Designing a minibinder against a bacterial YlxP-like protein

Our target was a small YlxP-like protein from bacteria. Its binding site was a largely hydrophobic face of beta strands, bordered by loops and by a helix carrying positive charges.

Target sequence: MSMIVGMCAIELRLHDAHSLKSKRQVLKSIKSRVRNKFNVAIAEVDDQDIWQRAVLGVAVVSTAHDHANGILNKVVNFIESLYLAELLDYQIEFW

Starting binder, 65 residues: MTHPEFLQELMEVVLQVLEGKISEETRRKIEEAFYRAMRELATDPFEEWIRRLRELVEEAKRLAA

Predicted structure:
């Protein structure tokens, strides 16, 4: 069996978030758009109580490393292209 | 806070990739491992959660071998 899990932690800044409610609305939009376009798991995994910061976790499962890596990089680029949040950093690991 | 949501989605994608490649018994063992993790990891700090999540993935891979 050649199952590969690609894991990405994405650090975001939300310049216009003025409450935890508005932050969660922006993140809900990002997560929904990602789920609609990519077959990945996505959720906020850190910084839940900080208005203008978020860490999103994204996981893809595949049988090929290059496919998983390609999907994760496309997800990062897609999130950045939405202009709903500023991309601060991201890290990709494979398990 | 959001750990159970992420684990639920990850389990679904794992099982989707493994569809038709594992027995029903193996599928149930993988589901049980994920549901146990959802209960045990609900409040862990992110760094500890990631380490334990990696262990869960390795267990699922071993079960699917």

Every structure here was computed, and every verdict on binding came from a predicted score for the interface, not from a measurement.

The starting binder laid its first helix across the target's strands, from Ala43 toward Val61, and its third helix against target Val45, Val5 and Trp95. Each variant was made from the current lead, the best design up to that point, and compared with it.

1. We began with histidine in place of Val17, in the binder's first helix, and the variant ranked better. Valine had rested against target Val61. Histidine kept that contact, reached Met3 and Ser62, and hydrogen-bonded to the backbone of Ser2. A longer side chain with a polar ring probably suited this edge of the site. This variant became the current lead.

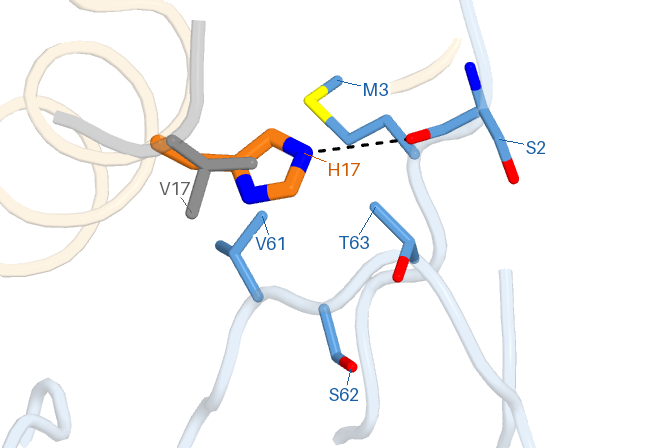
Histidine in place of Val17 near target Ser2, Met3, Val61 and Ser62, with the old side chain gray, the new one orange and the target's residues blue. These views use one predicted model apiece and draw its polar contacts as dashes; a bond that most other predictions lack is treated as absent in the text.

2. Glutamine in place of Glu9, also in the first helix, was predicted to be neutral. Glutamate had formed a salt bridge with target Arg35, whereas glutamine lay against that arginine and hydrogen-bonded to the backbone of Ile42. Binder Glu5 also lost its bridge to Arg35. The new bond may have offset the lost charge pairing, and the current lead stood.

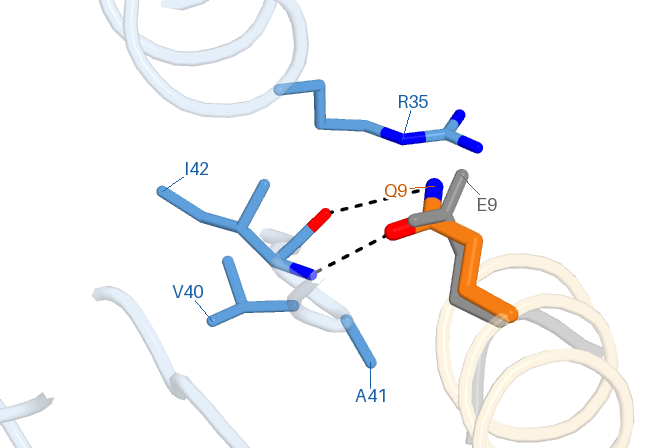
Glutamine in place of Glu9, with target Arg35, Ala41 and Ile42.

3. With leucine in place of Lys21, in the loop after the first helix, the design ranked about the same. Both side chains touched target Met1, so a more hydrophobic partner for that methionine apparently added little. Lysine stayed.

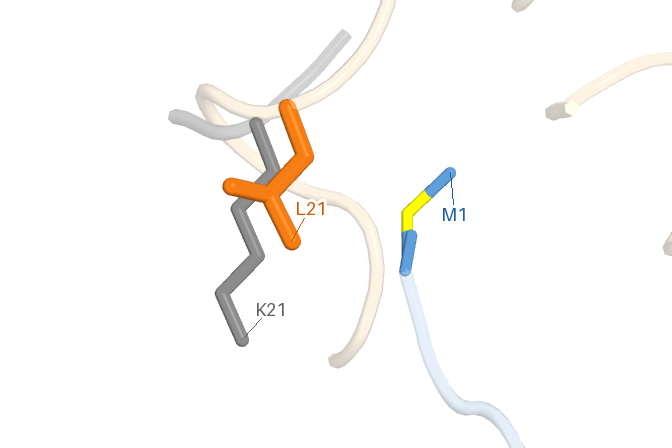
Leucine in place of Lys21, beside target Met1.

4. Methionine in place of Lys21 was about equal by the score. Unlike lysine, it made no lasting contact with target Met1, which suggested that this peripheral contact mattered little. The substitution was not kept.

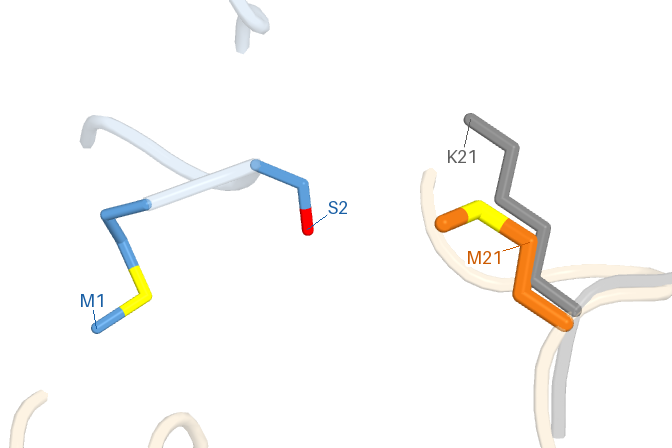
Methionine in place of Lys21, near target Met1 and Ser2.

5. Lysine in place of Phe6 and isoleucine in place of Leu18, both in the first helix, were predicted to impair binding severely. Phe6 had covered a patch including target Met7, Ala41, Ala43, Gly57 and Ala59, while Leu18 had met Met1 and Met3. The variant could not be placed reliably on the target. Putting a charge into that nonpolar patch was a plausible cause, though the substitutions were not separated. Both were dropped.

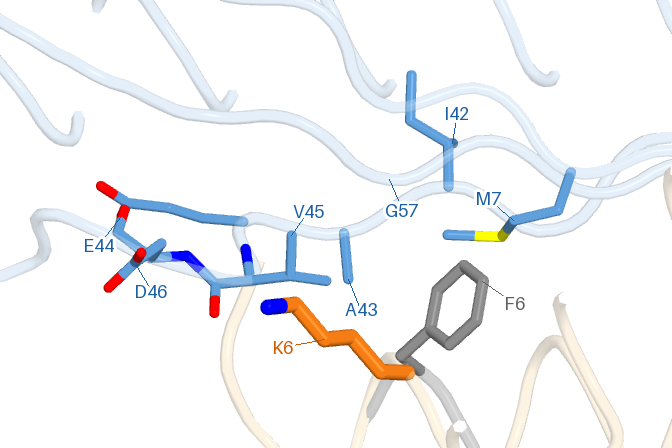
Lysine in place of Phe6, overlaid on the earlier design's pose, with target Met7, Ala43, Val45 and Gly57.

6. Serine in place of Glu5, early in the first helix, ranked worse. Glutamate had formed salt bridges with target Lys31 and Arg35 and leaned on Ala43, which serine only grazed. Serine presumably lacked both the reach and the charge to engage the target's basic helix, and Glu5 remained.

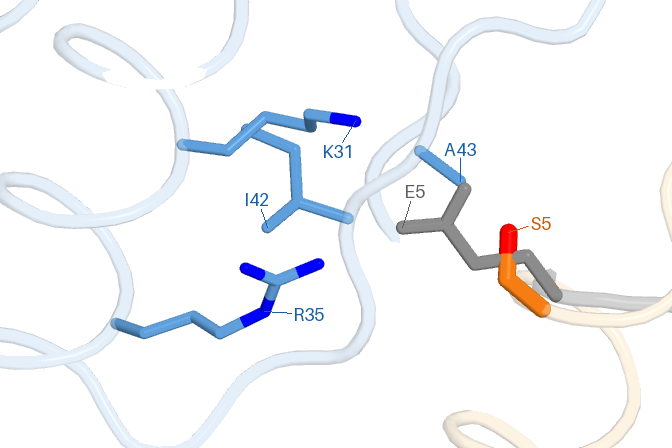
Serine in place of Glu5, with target Lys31, Arg35 and Ala43.

7. Serine in place of Met1, at the binder's amino terminus, was superior by the score. Methionine had only brushed target Gln48, and serine held no consistent contact, so the contacts did not explain the gain. Ser1 joined His17 in the current lead.

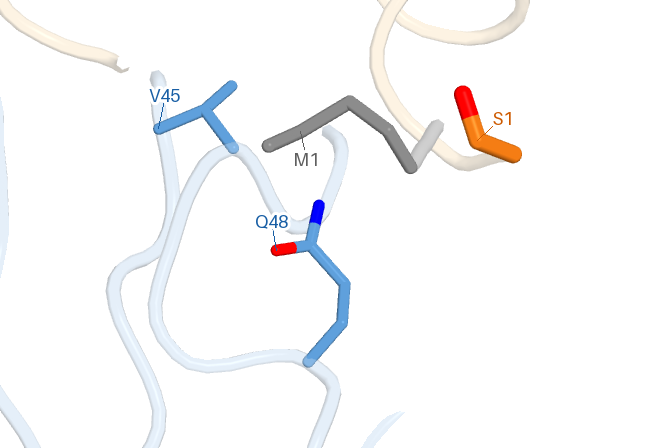
Serine in place of binder Met1, near target Val45 and Gln48.

8. Next came leucine in place of His17 with alanine in place of Phe46, a pair predicted to be deleterious. Leucine kept histidine's packing partners but could not supply its hydrogen bond to the backbone of target Ser2. In the third helix, alanine gave up phenylalanine's contacts with target Val45 and Asp46. Either loss could have been responsible, and neither substitution was retained.

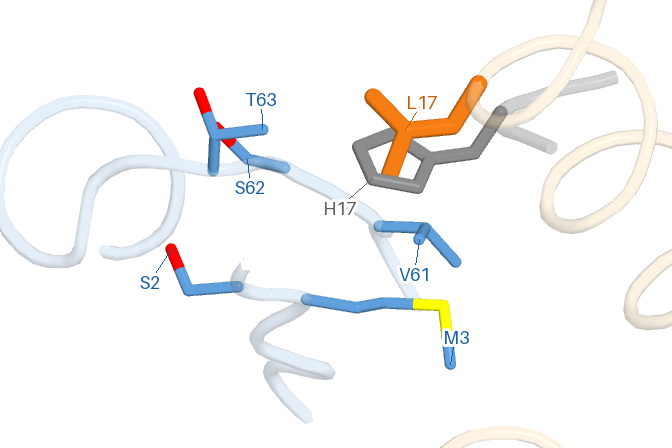
Leucine in place of His17, with target Ser2, Met3, Val61, Ser62 and Thr63.

9. Leucine in place of Phe6, together with tyrosine in place of Ala65, was inferior by the score. Leucine stayed on the hydrophobic patch but no longer reached target Met7, Val58 or Ala59. At the binder's far end, tyrosine touched target Ser2 and Met3, where alanine had made no stable contact. Reduced coverage of the patch seemed the likelier cost, although neither substitution was tested alone. The current lead was unchanged.

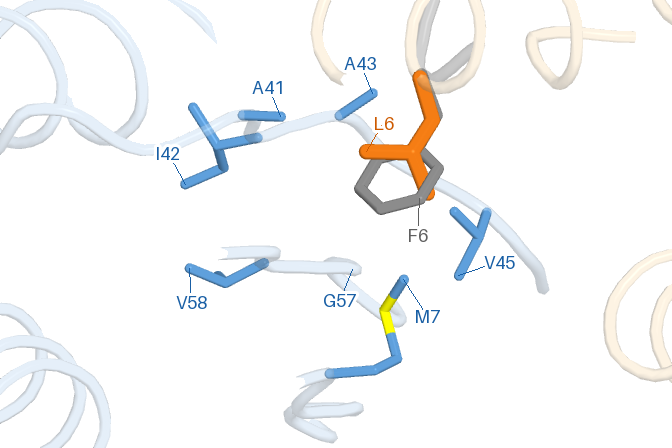
Leucine in place of Phe6, with target Met7, Ala41, Ala43, Gly57 and Val58.

10. Glutamine in place of Glu9 returned, now alongside Ser1, and ranked about the same as the current lead. Once more, a salt bridge to target Arg35 gave way to packing and a hydrogen bond to the backbone of Ile42. It looked like an even trade, and glutamate was kept.

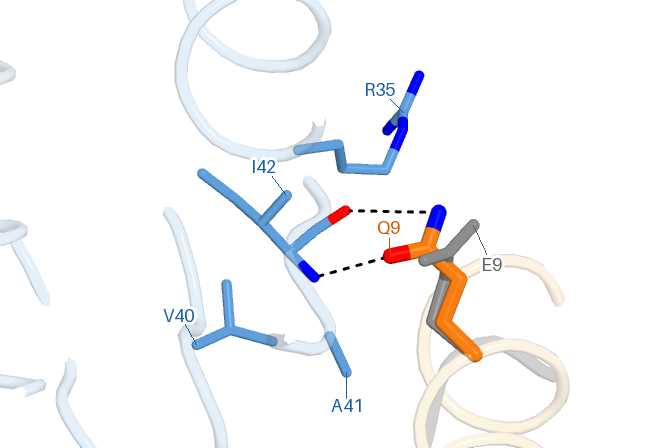
Glutamine in place of Glu9, near target Arg35, Val40, Ala41 and Ile42.

11. Tryptophan in place of Arg54 and isoleucine in place of Lys61, both in the third helix, ranked far worse. Position 54 still lay against target Trp95, and position 61 against Met3, but lysine's hydrogen bonds to the backbones of Met3 and Trp95 were gone. Losing this polar link between the target's two ends may have been costly, though the bulky tryptophan could also have contributed. Both were discarded.

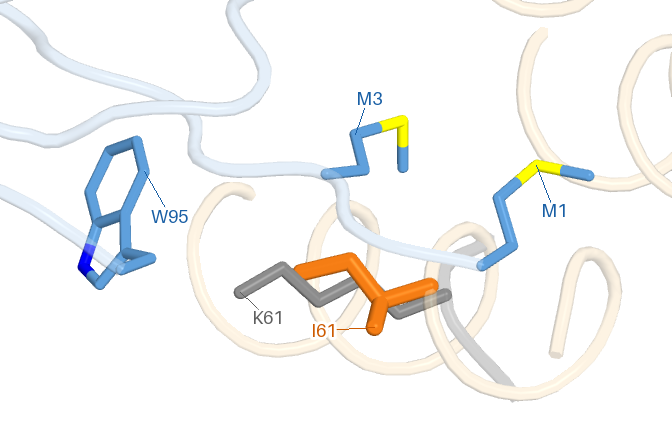
Isoleucine in place of Lys61, with target Met1, Met3 and Trp95.

12. Arginine in place of Phe6, paired with methionine in place of His17, was predicted to be strongly deleterious. No dependable bound arrangement emerged, so the new contacts were unknown. The pair removed both the ring that had covered the hydrophobic patch and the one that had bonded to target Ser2. As in variant 5, a charge at position 6 was suspect but not isolated, and the current lead stood.

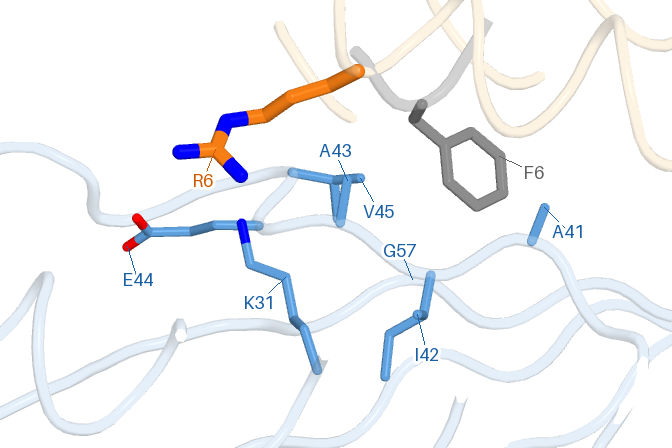
Arginine in place of Phe6, overlaid on the earlier design's pose, with target Ala41, Ala43, Val45 and Gly57.

13. Glycine in place of Thr2, together with glutamine in place of Glu9, was predicted to improve binding. In the binder's opening loop, threonine had touched target Glu44 and hydrogen-bonded to its backbone, while glycine made a backbone-to-backbone bond there. Gln9 again bonded to target Ile42 as the Arg35 salt bridges disappeared, and binder Ile50 gained contact with target Trp95. Because glutamine alone had been neutral, glycine's flexibility may have helped, by itself or in combination. Both entered the current lead.

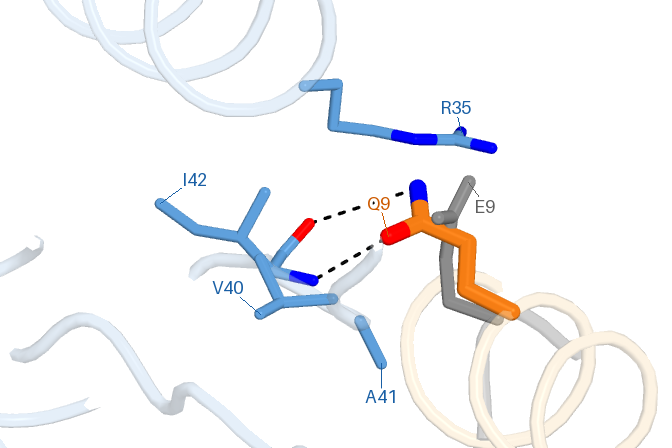
Glutamine in place of Glu9, beside target Arg35, Ala41 and Ile42.

14. Phenylalanine in place of Leu53, in the third helix, was far inferior by the score. Both side chains contacted target Trp95, but elsewhere binder Gly2 lost its bond to Glu44, and binder Val13 and Trp49 parted from target Asn39 and Val45, respectively. Such scattered losses suggested that the larger ring had shifted the binder. Leucine stayed.

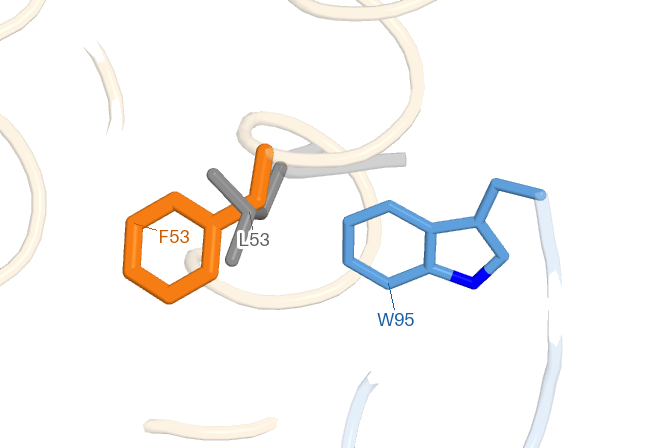
Phenylalanine in place of Leu53, beside target Trp95.

15. Arginine in place of Gln16, in the first helix, left the ranking essentially unchanged. Arginine preserved the hydrogen bond to target Asn39 and also lay against it, while binder Val13 lost touch with that residue. Either long polar side chain seemed adequate, and glutamine was retained.

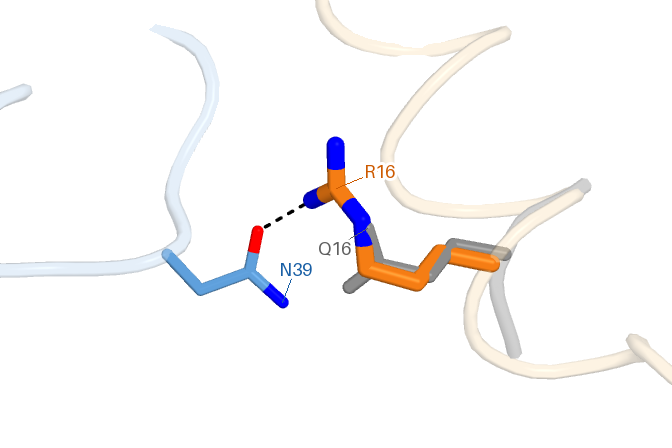
Arginine in place of Gln16, beside target Asn39.

16. Methionine in place of Val57, in the third helix, was predicted to be neutral. Like valine, it sat against target Val5 and Trp95, although binder Lys61 lost its bond to the backbone of target Met3. The flexible chain apparently fitted without offering an advantage, so it was not carried forward.

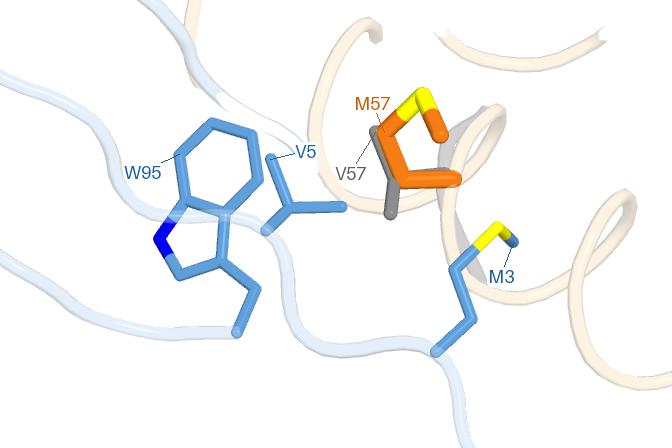
Methionine in place of Val57, with target Met3, Val5 and Trp95.

17. With isoleucine in place of Glu5 and phenylalanine in place of Val57, the design ranked far worse. Isoleucine lost the salt bridge to target Lys31 and the contact with Ala43. Phenylalanine kept valine's partners, but binder His3 and Phe6 both came away from target Val45. Lost charge pairing and added bulk could each have hurt, and both substitutions were rejected.

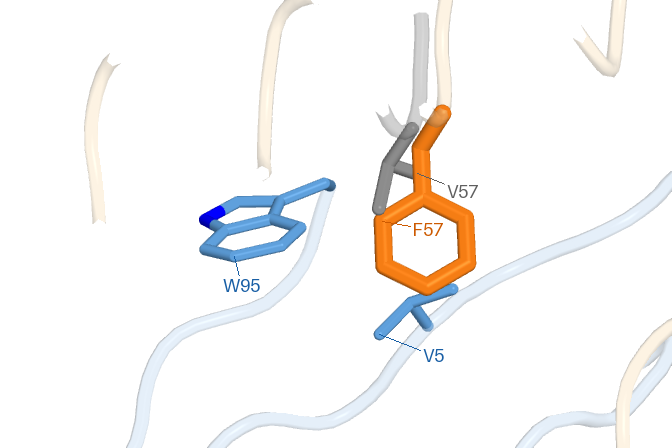
Phenylalanine in place of Val57, with target Val5 and Trp95.

18. Tryptophan in place of Val57 was predicted to impair binding greatly. Beyond valine's contacts with target Val5 and Trp95, it reached Met3, Ile4 and Val61 and hydrogen-bonded to the backbone of Trp95. Yet binder Gly2, Val13 and Val14 lost their respective contacts with target Glu44, Asn39 and Met3. The large ring probably acted as a wedge, gaining local contacts at the expense of the overall fit. Valine remained.

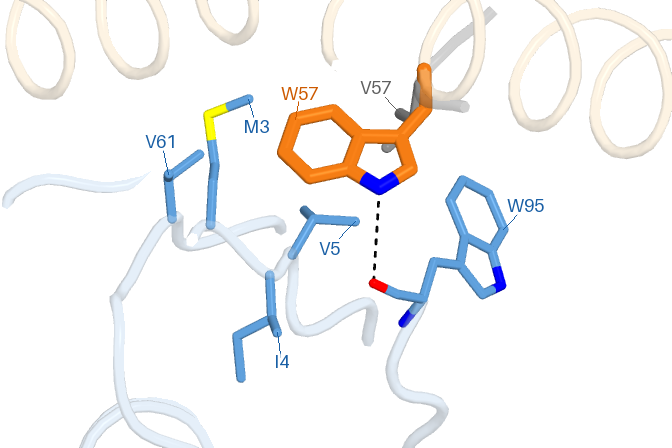
Tryptophan in place of Val57, with target Met3, Ile4, Val5, Val61 and Trp95.

The best design overall was variant 13, which carried Ser1, Gly2, Gln9 and His17. It ranked far better than the start, and its interface was predicted with confidence.

Final binder: SGHPEFLQQLMEVVLQHLEGKISEETRRKIEEAFYRAMRELATDPFEEWIRRLRELVEEAKRLAA

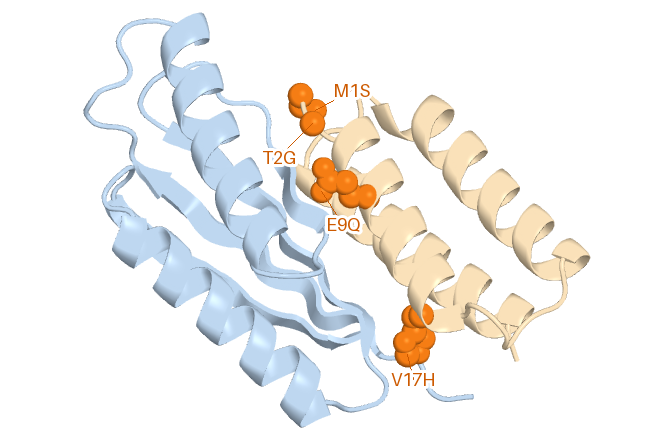
The whole final complex, with the target pale blue, the binder pale orange and the side chains that differ from the start as orange spheres.

So what did this target want from a binder? In the first helix, the predictions favored phenylalanine at position 6, spread over the target's hydrophobic strands. Every variant that replaced it fared worse, especially with a positive charge, although each carried a second substitution. Around that center they favored polar partners: glutamate at position 5 for target Lys31, and histidine at 17 for the backbone of Ser2. Serine at position 1 was preferred for unclear reasons, and glycine at 2 was favored in company with glutamine at 9. Positions 16 and 21 tolerated the alternatives tried.

In the third helix, the predictions favored moderate, nonaromatic hydrophobic side chains against target Trp95, with leucine at 53 and valine or methionine at 57. Paired substitutions gave more tentative support for keeping Phe46, Arg54 and the backbone-bonding Lys61. The things to avoid were a positive charge on the hydrophobic patch, loss of the acidic side chain at position 5, and aromatic bulk at 53 or 57, which ranked far worse even when it touched more of the target.